Side-chain recognition between a nanobody and a Thermincola cell wall hydrolase

The starting design was a nanobody (VHH) of 123 residues, modeled against a helix and a neighboring loop of a cell wall hydrolase/autolysin from Thermincola. All structures here were computed, and every effect on binding is a prediction drawn from them, not a measurement.

Target, possibly a single domain of the protein: MWVVGVIFLLSICRIGLNKYREYAWQEEMYHRGIKNKVIVIDPGHGGADPGAMVGSLKEADINLSLARELKKELEGTGAKAVLTREDKGPLVPEKKMSYVQWMENLRRRREFALEEKGHILISIHGNANNSKQASGGIVYYTQFNKNNMRLASNIQEQLNLYWGADNDMLEKGLSVIAWDKMPSVLVEAGFLTNPRDRKVLSSYAGRKKLARAIAVGIKQYCDGLPEQ

Starting nanobody: QVKLEESGGGSVQAGGSLRLSCAASGHTFSIFSMGWFRQVPGKEREGVARIYIEINNPWYADSVRDRFTISQDNAKNTVYLQMNSLKLEDTAIYYCTLKSKVSASSDELYRVWGQGTQVTVSS

Modelled complex:
């Protein structure tokens, strides 16, 4: 009788604590202000997947370098920022390049964001086009989270200011952002196939300023959230 | 074809206010955004304010933040730019613009420009 009653009460307390933790996480996610937000930055590709290539220049390496600068800029705002990968390697150990391994790496990016109690997911990529004239940043979003368009629009405006461009954010069902657990976008920061964009993406000074533009967009999104 | 009808420009003393209007007429599948650019002769057009229609989300250039307000009246396909605390540097030609979907099922957008409206701020 007493032992069963104690186990039952502990189970109820555990359920209540888990519901409170979920509520608190949701409240912070949609509460105004960037301070104390956990922003998960996902440098796209890595390991055996270089992404787009121009000569020896790998998108995966640019993505990591830009993500590191974005982390620094966001921490300057009072946010916590964490990267899904901290090095050139893949998120899960590679045996060889395969579809299964590629899918595990994509799944791991979102799992990491949940494990870190992320409030926002930003996937960082570099774009490519057959046309060398295609240029500037483009933010992709999905309709899975009601805040995705607002997040995307704030970042897109800052990318356009930085590049002197007039690109539009685009709806696209990209796997890493196709979920509802937190506001999530994929940033194609510039075109590796465009000589001007490539020069900026390949330089420390260029990546730093581009990261600042993205961080301003994220901050503007957070500042537009409702006060509770 | 979609046309933009602009009104509300003119001359005002520094510190004054003006309200610009821009009405979209003609057939469009879905207006994605509407807003204003401005241009000082000899310089490139610069964005002033924009509103993403579906989400009612405004954006402002830093130079006009807290002085200008963009709003929409979807029943009239019209946006308004309330310009308060006008400065000499706000003198420019203001061009209304929109972006709209090419078709109901397309995510491709096209842009339309208005003819421009002179705003002159004097001391």
């Amino acid at each position: 009788m007493w032992v069963v009653g104690v186990i039952f009460l502990l189970s109820i307390c555990r359920i209540g604590l888990n519901k409170y933790r979920e509520y608190a996480w949701q409240e912070e996610m949609y509460h105004r202000g960037i301070k104390n937000k956990v922003i998960v930055i996902d440098p796209g590709h890595g390991g055996a997947d270089p992404g787009a290539m121009v000569g020896s220049l790998k998108e995966a390496d640019i993505n990591l370098s830009l993500a590191r600068e974005l982390k620094k800029e966001l921490e300057g705002t009072g946010a916590k920022a964490v990267l899904t990968r901290e090095d050139k390697g893949p998120l899960v150990p590679e045996k060889k390049m395969s579809y299964v391994q590629w899918m595990e790496n994509l799944r791991r990016r979102r799992e990491f964001a949940l494990e870190e109690k992320g409030h926002i997911l930003i996937s960082i990529h570099g774009n490519a086009n057959n046309s060398k004239q295609a240029s500037g940043g483009i933010v992709y979003y999905t309709q899975f989270n009601k805040n995705n368009m607002r997040l995307a629009s704030n970042i897109q405006e800052q990318l356009n200011l930085y590049w002197g461009a007039d690109n539009d954010m685009l709806e696209k069902g990209l796997s890493v952002i196709a979920w509802d657990k937190m506001p999530s976008v994929l940033v194609e920061a510039g075109f590796l196939t465009n000589p001007r964009d490539r020069k900026v993406l390949s330089s420390y000074a260029g990546r730093k300023k581009l990261a600042r533009a993205i961080a301003v967009g994220i901050k503007q999104y957070c500042d537009g959230l409702p006060e509770q | 074809q979609v046309k933009l009808e602009e009104s509300g420009g003119g001359s005002v003393q520094a510190g004054g206010s003006l309200r610009l209007s821009c009405a979209a007429s003609g057939h469009t599948f879905s207006i994605f955004s509407m807003g204003w650019f401005r241009q000082v002769p000899g310089k490139e057009r610069e964005g002033v304010a924009r509103i993403y229609i579906e989400i009612n989300n405004p954006w402002y250039a830093d130079s006009v933040r807290d002085r200008f307000t963009i709003s929409q009246d979807n029943a009239k396909n019209t946006v308004y730019l309330q310009m308060n605390s006008l400065k000499l540097e706000d003198t420019a030609i203001y061009y209304c613009t929109l972006k709209s979907k090419v078709s109901a099922s397309s995510d491709e957008l096209y842009r339309v420009w208005g003819q421009g409206t002179q705003v002159t701020v004097s001391s």

Numbering runs sequentially along each chain and follows no antibody scheme. All residues named with numbers above 140 belong to the target, and the rest to the binder.

The binder's CDR2 lay along the target helix. R50 formed a salt bridge with E157, while Y52 hydrogen-bonded to that glutamate and packed against it, S153 and M169. E54 and I55 rested on M149, with I55 also reaching R150. N57 hydrogen-bonded to R150 and S153, and W59 covered E157 and L161. At the target loop, F32 of CDR1 met M169. From CDR3, K99 paired with D166 and D168, R111 paired with D166, and L109 leaned on D168. This design was the first reference, the running best on which each variant was built and against which it was judged.

1. The first variant combined E to G at position 54, K to N at 99, D to L at 107 and L to F at 109. Computed binding went down sharply, and the complex could not be modeled reliably. Asparagine cannot supply the charge that K99 had offered to target D166 and D168, and glycine has no side chain to lay on M149. Either loss may have mattered, but the substitutions were not separated.

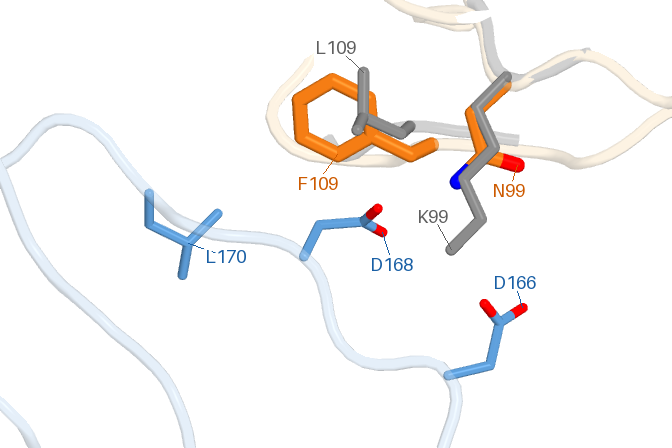
K to N at 99 and L to F at 109 are overlaid on the reference pose near target D166, D168 and L170, with old side chains gray, new ones orange and target residues blue. Dashes in these pictures mark polar contacts in a single prediction; the discussion ignores those that don't recur across predictions.

2. Changing E to Q at position 54 was predicted to be neutral, and the reference was kept. Glutamine lay against target M149 as glutamate had. The two are nearly the same shape, which suggests that this contact had little need of a negative charge.

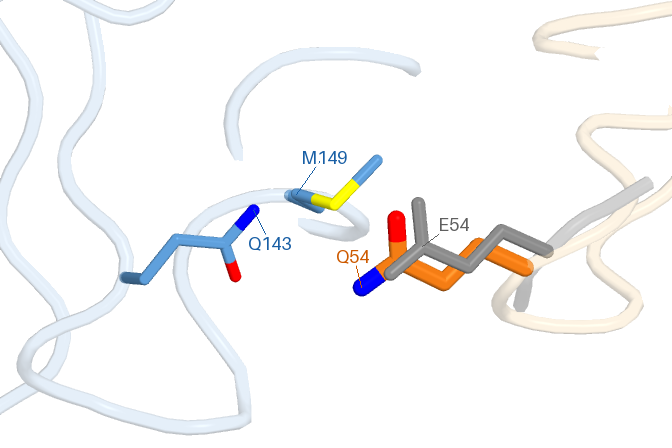
E to Q at position 54 is shown beside target Q143 and M149.

3. With I to W at position 55, the variant scored far below the reference. Isoleucine had fitted against target M149 and R150. No dependable arrangement emerged for tryptophan, perhaps because its much larger ring could not be accommodated so close to the helix.

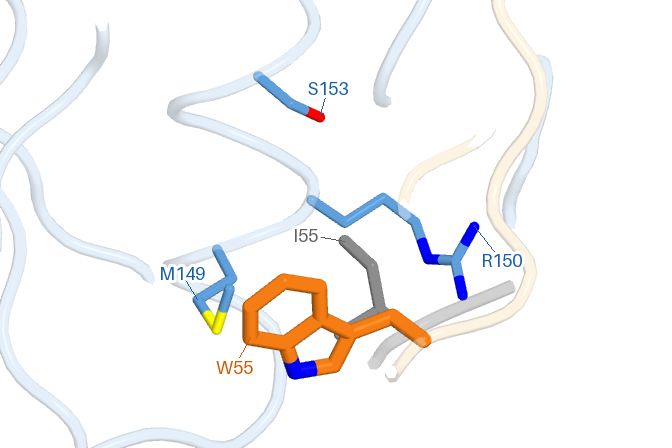
I to W at position 55 is overlaid on the reference pose near target M149, R150 and S153.

4. Y to N at position 52, I to F at 55, D to G at 107 and R to A at 111 were together predicted to be strongly deleterious. The binder's placement became uncertain. It had given up both the tyrosine ring that met target S153, E157 and M169 and the arginine that paired with D166, so both the helix and the loop contacts may have suffered.

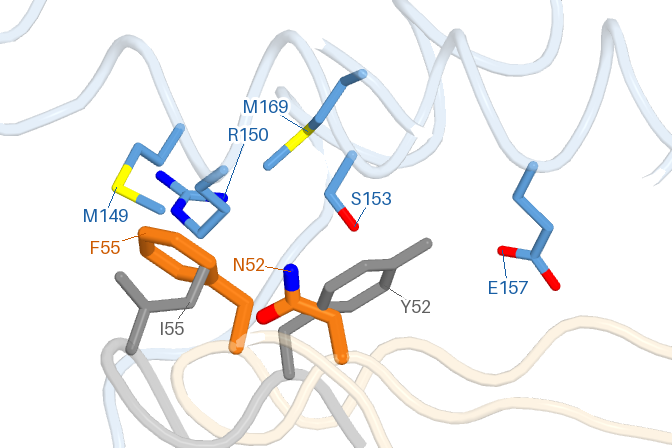
Y to N at 52 and I to F at 55 appear with target M149, R150, S153, E157 and M169.

5. The next variant carried Y to S at position 52, N to E at 57, D to K at 107 and R to Y at 111. It scored far below the reference and gave no trustworthy model of the complex. Again the ring at 52 and the charge at 111 were gone. The new glutamate may also have been repelled by target E157, although no single cause was isolated.

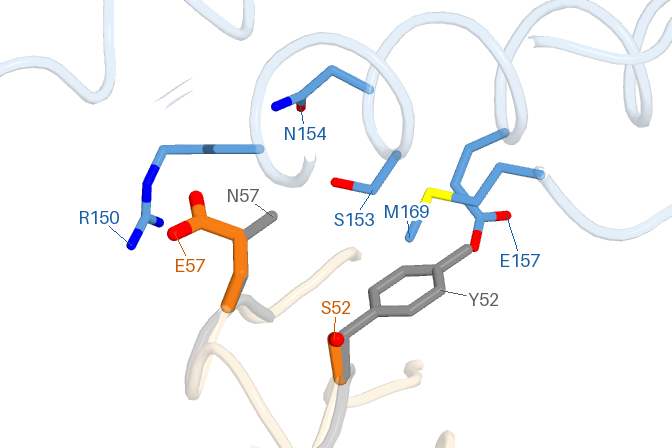
Y to S at 52 and N to E at 57 are overlaid on the reference pose near target R150, S153, N154, E157 and M169.

6. On changing L to F at position 109 alone, computed binding went up. Leucine had touched only target D168, whereas phenylalanine kept that contact and extended to L170. The added nonpolar packing probably explains the gain, and it suggests that the first variant had suffered from its other substitutions or their combination. This design became the reference.

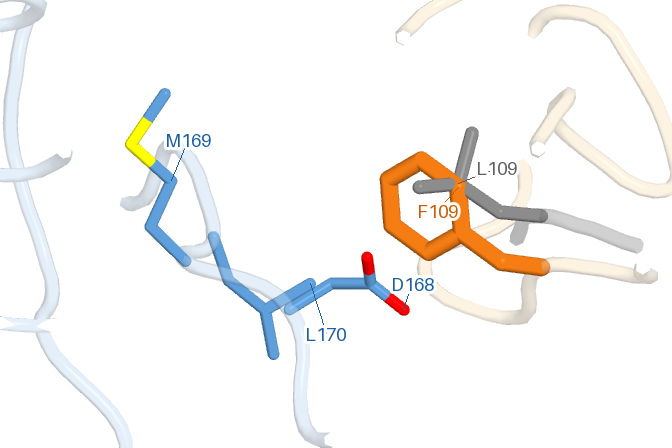
L to F at position 109 is shown with target D168, M169 and L170.

7. F to N at position 32, Y to W at 52, E to W at 54 and R to S at 111 sent computed binding steeply down. The new contacts could not be assigned. Plausible costs included the loss of the ring on target M169, the loss of the salt bridge from R111 to D166, and crowding of the helix by the tryptophans.

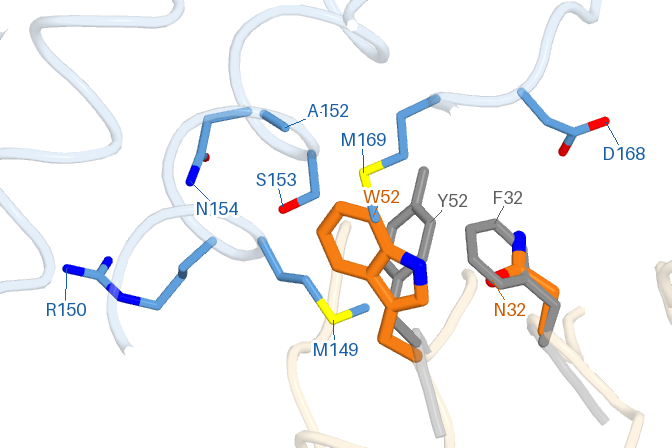
Y to W at 52 and F to N at 32 are overlaid on the reference pose near target M149, S153, D168 and M169.

8. A variant with F to P at position 32, Y to W at 52, I to D at 55 and F to Y at 109 scored far below the reference. Its binding geometry was unresolved. Each replaced side chain had packed on a nonpolar target residue (M149, M169 or L170), so disturbed packing is a reasonable explanation, though the share of each substitution is unknown.

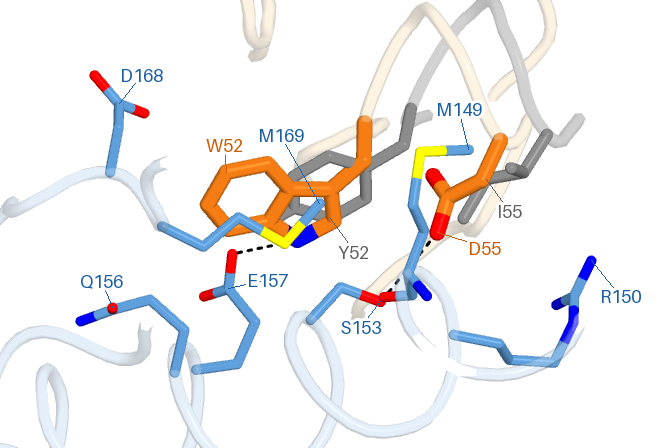
Y to W at 52 and I to D at 55 appear with target M149, R150, S153, E157 and M169.

9. The single substitution R to H at position 50 was predicted to be highly deleterious. Arginine had formed a salt bridge with target E157, and the variant found no convincing fit. Histidine is shorter and mostly uncharged at neutral pH, so it probably left that glutamate without a positive partner.

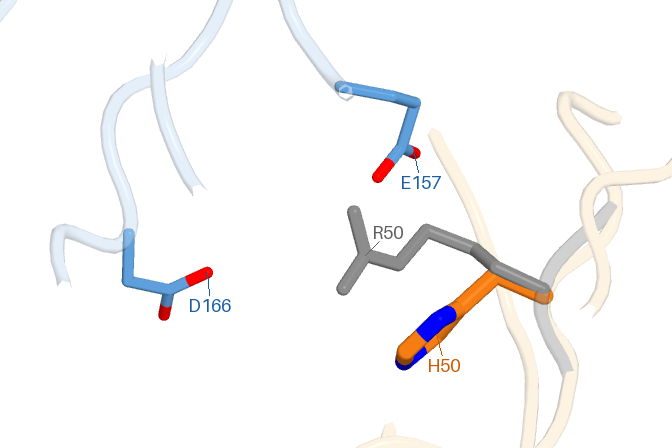
R to H at position 50 is overlaid on the reference pose near target E157 and D166.

10. Computed binding went far down with E to F at position 54. A hydrophobic ring might seem a natural partner for target M149, which the glutamate had touched, yet the complex was no longer well defined. Since glutamine had been tolerated, the position appeared to prefer a flexible polar side chain to a bulky aromatic one.

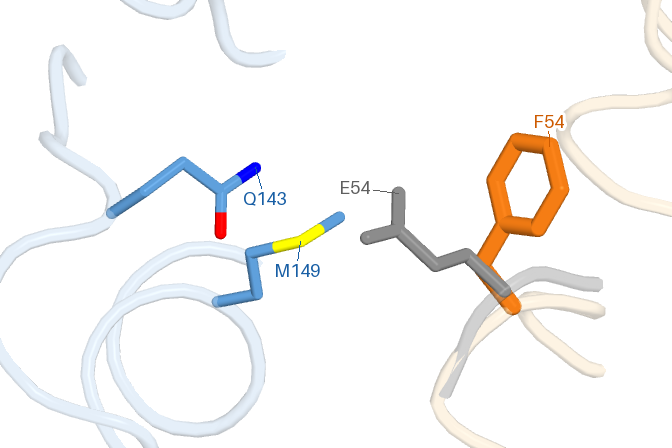
E to F at position 54 is shown beside target Q143 and M149.

11. F to P at position 32, now on its own, scored far below the reference. The phenylalanine had lain on target M169, a commonly favorable pairing of an aromatic ring with methionine. Proline removed that surface and may also have distorted CDR1, but the model was too uncertain to distinguish these effects.

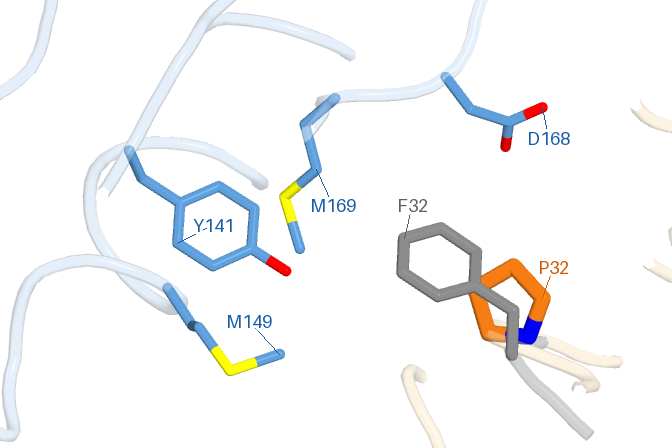
F to P at position 32 appears with target Y141, M149, D168 and M169.

12. S to R at position 33, R to Q at 50, N to K at 57 and D to N at 107 were jointly predicted to be beneficial. Where S33 had made no lasting contact, R33 formed salt bridges with target D166 and D168 and a hydrogen bond to the D166 backbone. Q50 only grazed E157, but K57 took over that salt bridge, giving up the asparagine's hydrogen bond to S153 while packing against R150 and S153. D107 had merely brushed L170, whereas N107 settled on it and hydrogen-bonded to the E171 backbone. Elsewhere, the backbone of binder I55 gained a hydrogen bond to R150, Y52 lost its contacts with E157, and K99 lost its hydrogen bond to the D166 backbone. No substitution can be credited alone, but the new partner for E157 may explain why R50 was dispensable here and not in variant 9. All four were carried into the new reference.

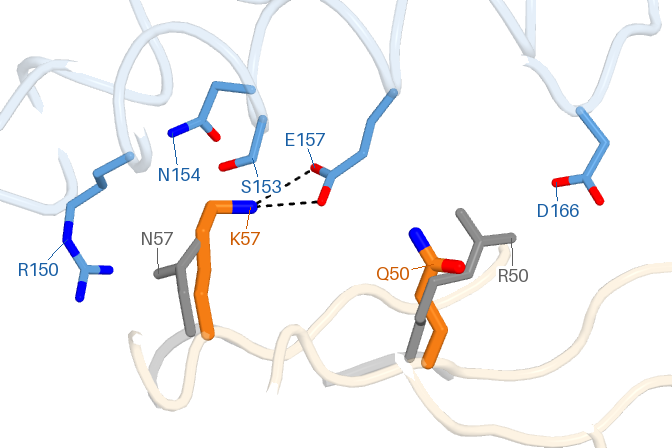
N to K at 57 and R to Q at 50 are shown with target R150, S153, N154, E157 and D166.

13. Combining F to Y at position 32, R to E at 33, Y to F at 52 and F to S at 109 drove computed binding down by a large margin. No reliable contacts could be read from the model. The charge reversal at 33 would be expected to repel target D166 and D168, and serine could hardly replace the ring on L170. The effects of the subtler aromatic exchanges could not be told apart from these.

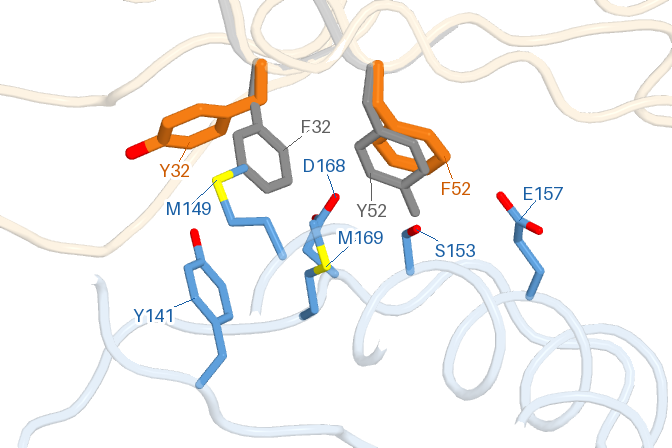
F to Y at 32 and Y to F at 52 are overlaid on the reference pose near target Y141, S153, E157 and M169.

14. With S to R at position 100, the variant scored above the reference and replaced it. Neither residue made a persistent contact with the target, so direct contacts do not explain the gain. The neighboring K99 did recover its hydrogen bond to the backbone of target D166. An adjustment of CDR3, or a longer-range attraction to the acidic loop, is possible.

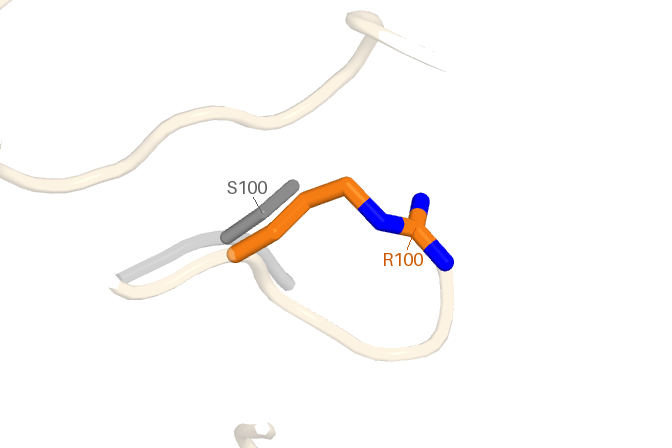
S to R at position 100 is shown, with no target residue near enough to be drawn.

15. Y to R at position 52 was predicted to be strongly deleterious. Tyrosine had packed against target S153 and M169, and with arginine the binder could not be placed with confidence. Although target E157 lay nearby, a positive charge apparently could not make up for the flat ring.

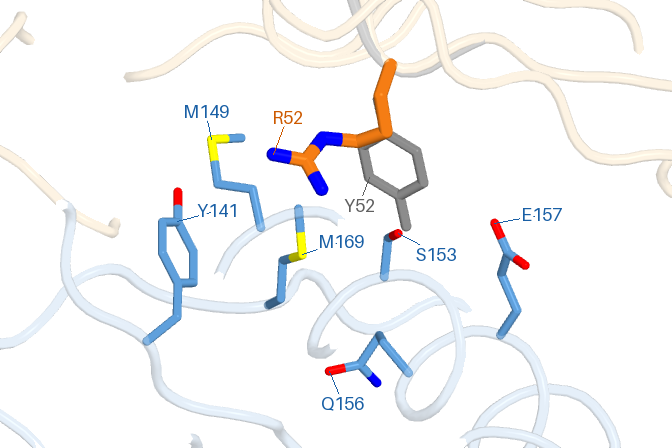
Y to R at position 52 is overlaid on the reference pose near target S153, Q156, E157 and M169.

The best design was variant 14, which scored far above the start in predicted binding and had a confidently modeled interface. It carried S to R at position 33, R to Q at 50, N to K at 57, S to R at 100, D to N at 107 and L to F at 109.

Final nanobody: QVKLEESGGGSVQAGGSLRLSCAASGHTFSIFRMGWFRQVPGKEREGVAQIYIEINKPWYADSVRDRFTISQDNAKNTVYLQMNSLKLEDTAIYYCTLKRKVSASSNEFYRVWGQGTQVTVSS

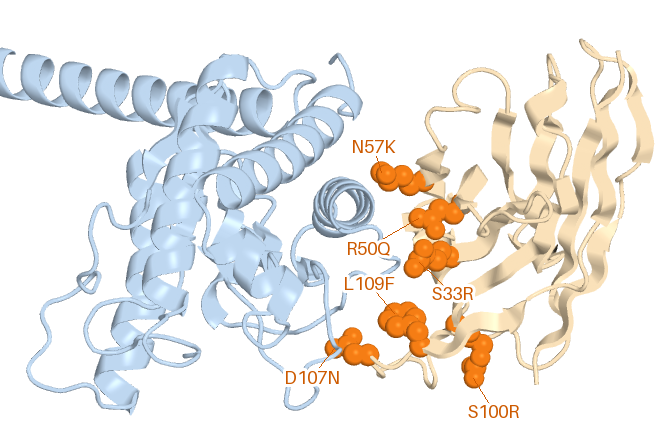
The whole final complex is shown with the target pale blue, the binder pale orange and the side chains that differ from the start as orange spheres.

For this target, the predictions favored positive side chains placed to meet its acidic residues. Binder R33, K99 and R111 served the loop at D166 and D168, while E157 on the helix took its partner from either R50 or K57. Packing completed the interface, with aromatic F32 and Y52 on target M169, F109 on D168 and L170, W59 on E157, and the smaller I55 on M149 and R150. Position 54 accepted glutamate or glutamine, asparagine at 107 reached the target backbone, and arginine at 100 was favored without a steady contact.

The predictions disfavored large rings at 54 or 55, proline at 32, arginine at 52, and removal of the positive partner of target E157 without a replacement. Acidic residues at 33 or 57 and loss of charge at 99 or 111 also looked unpromising, though on weaker evidence, because they occurred only alongside other substitutions.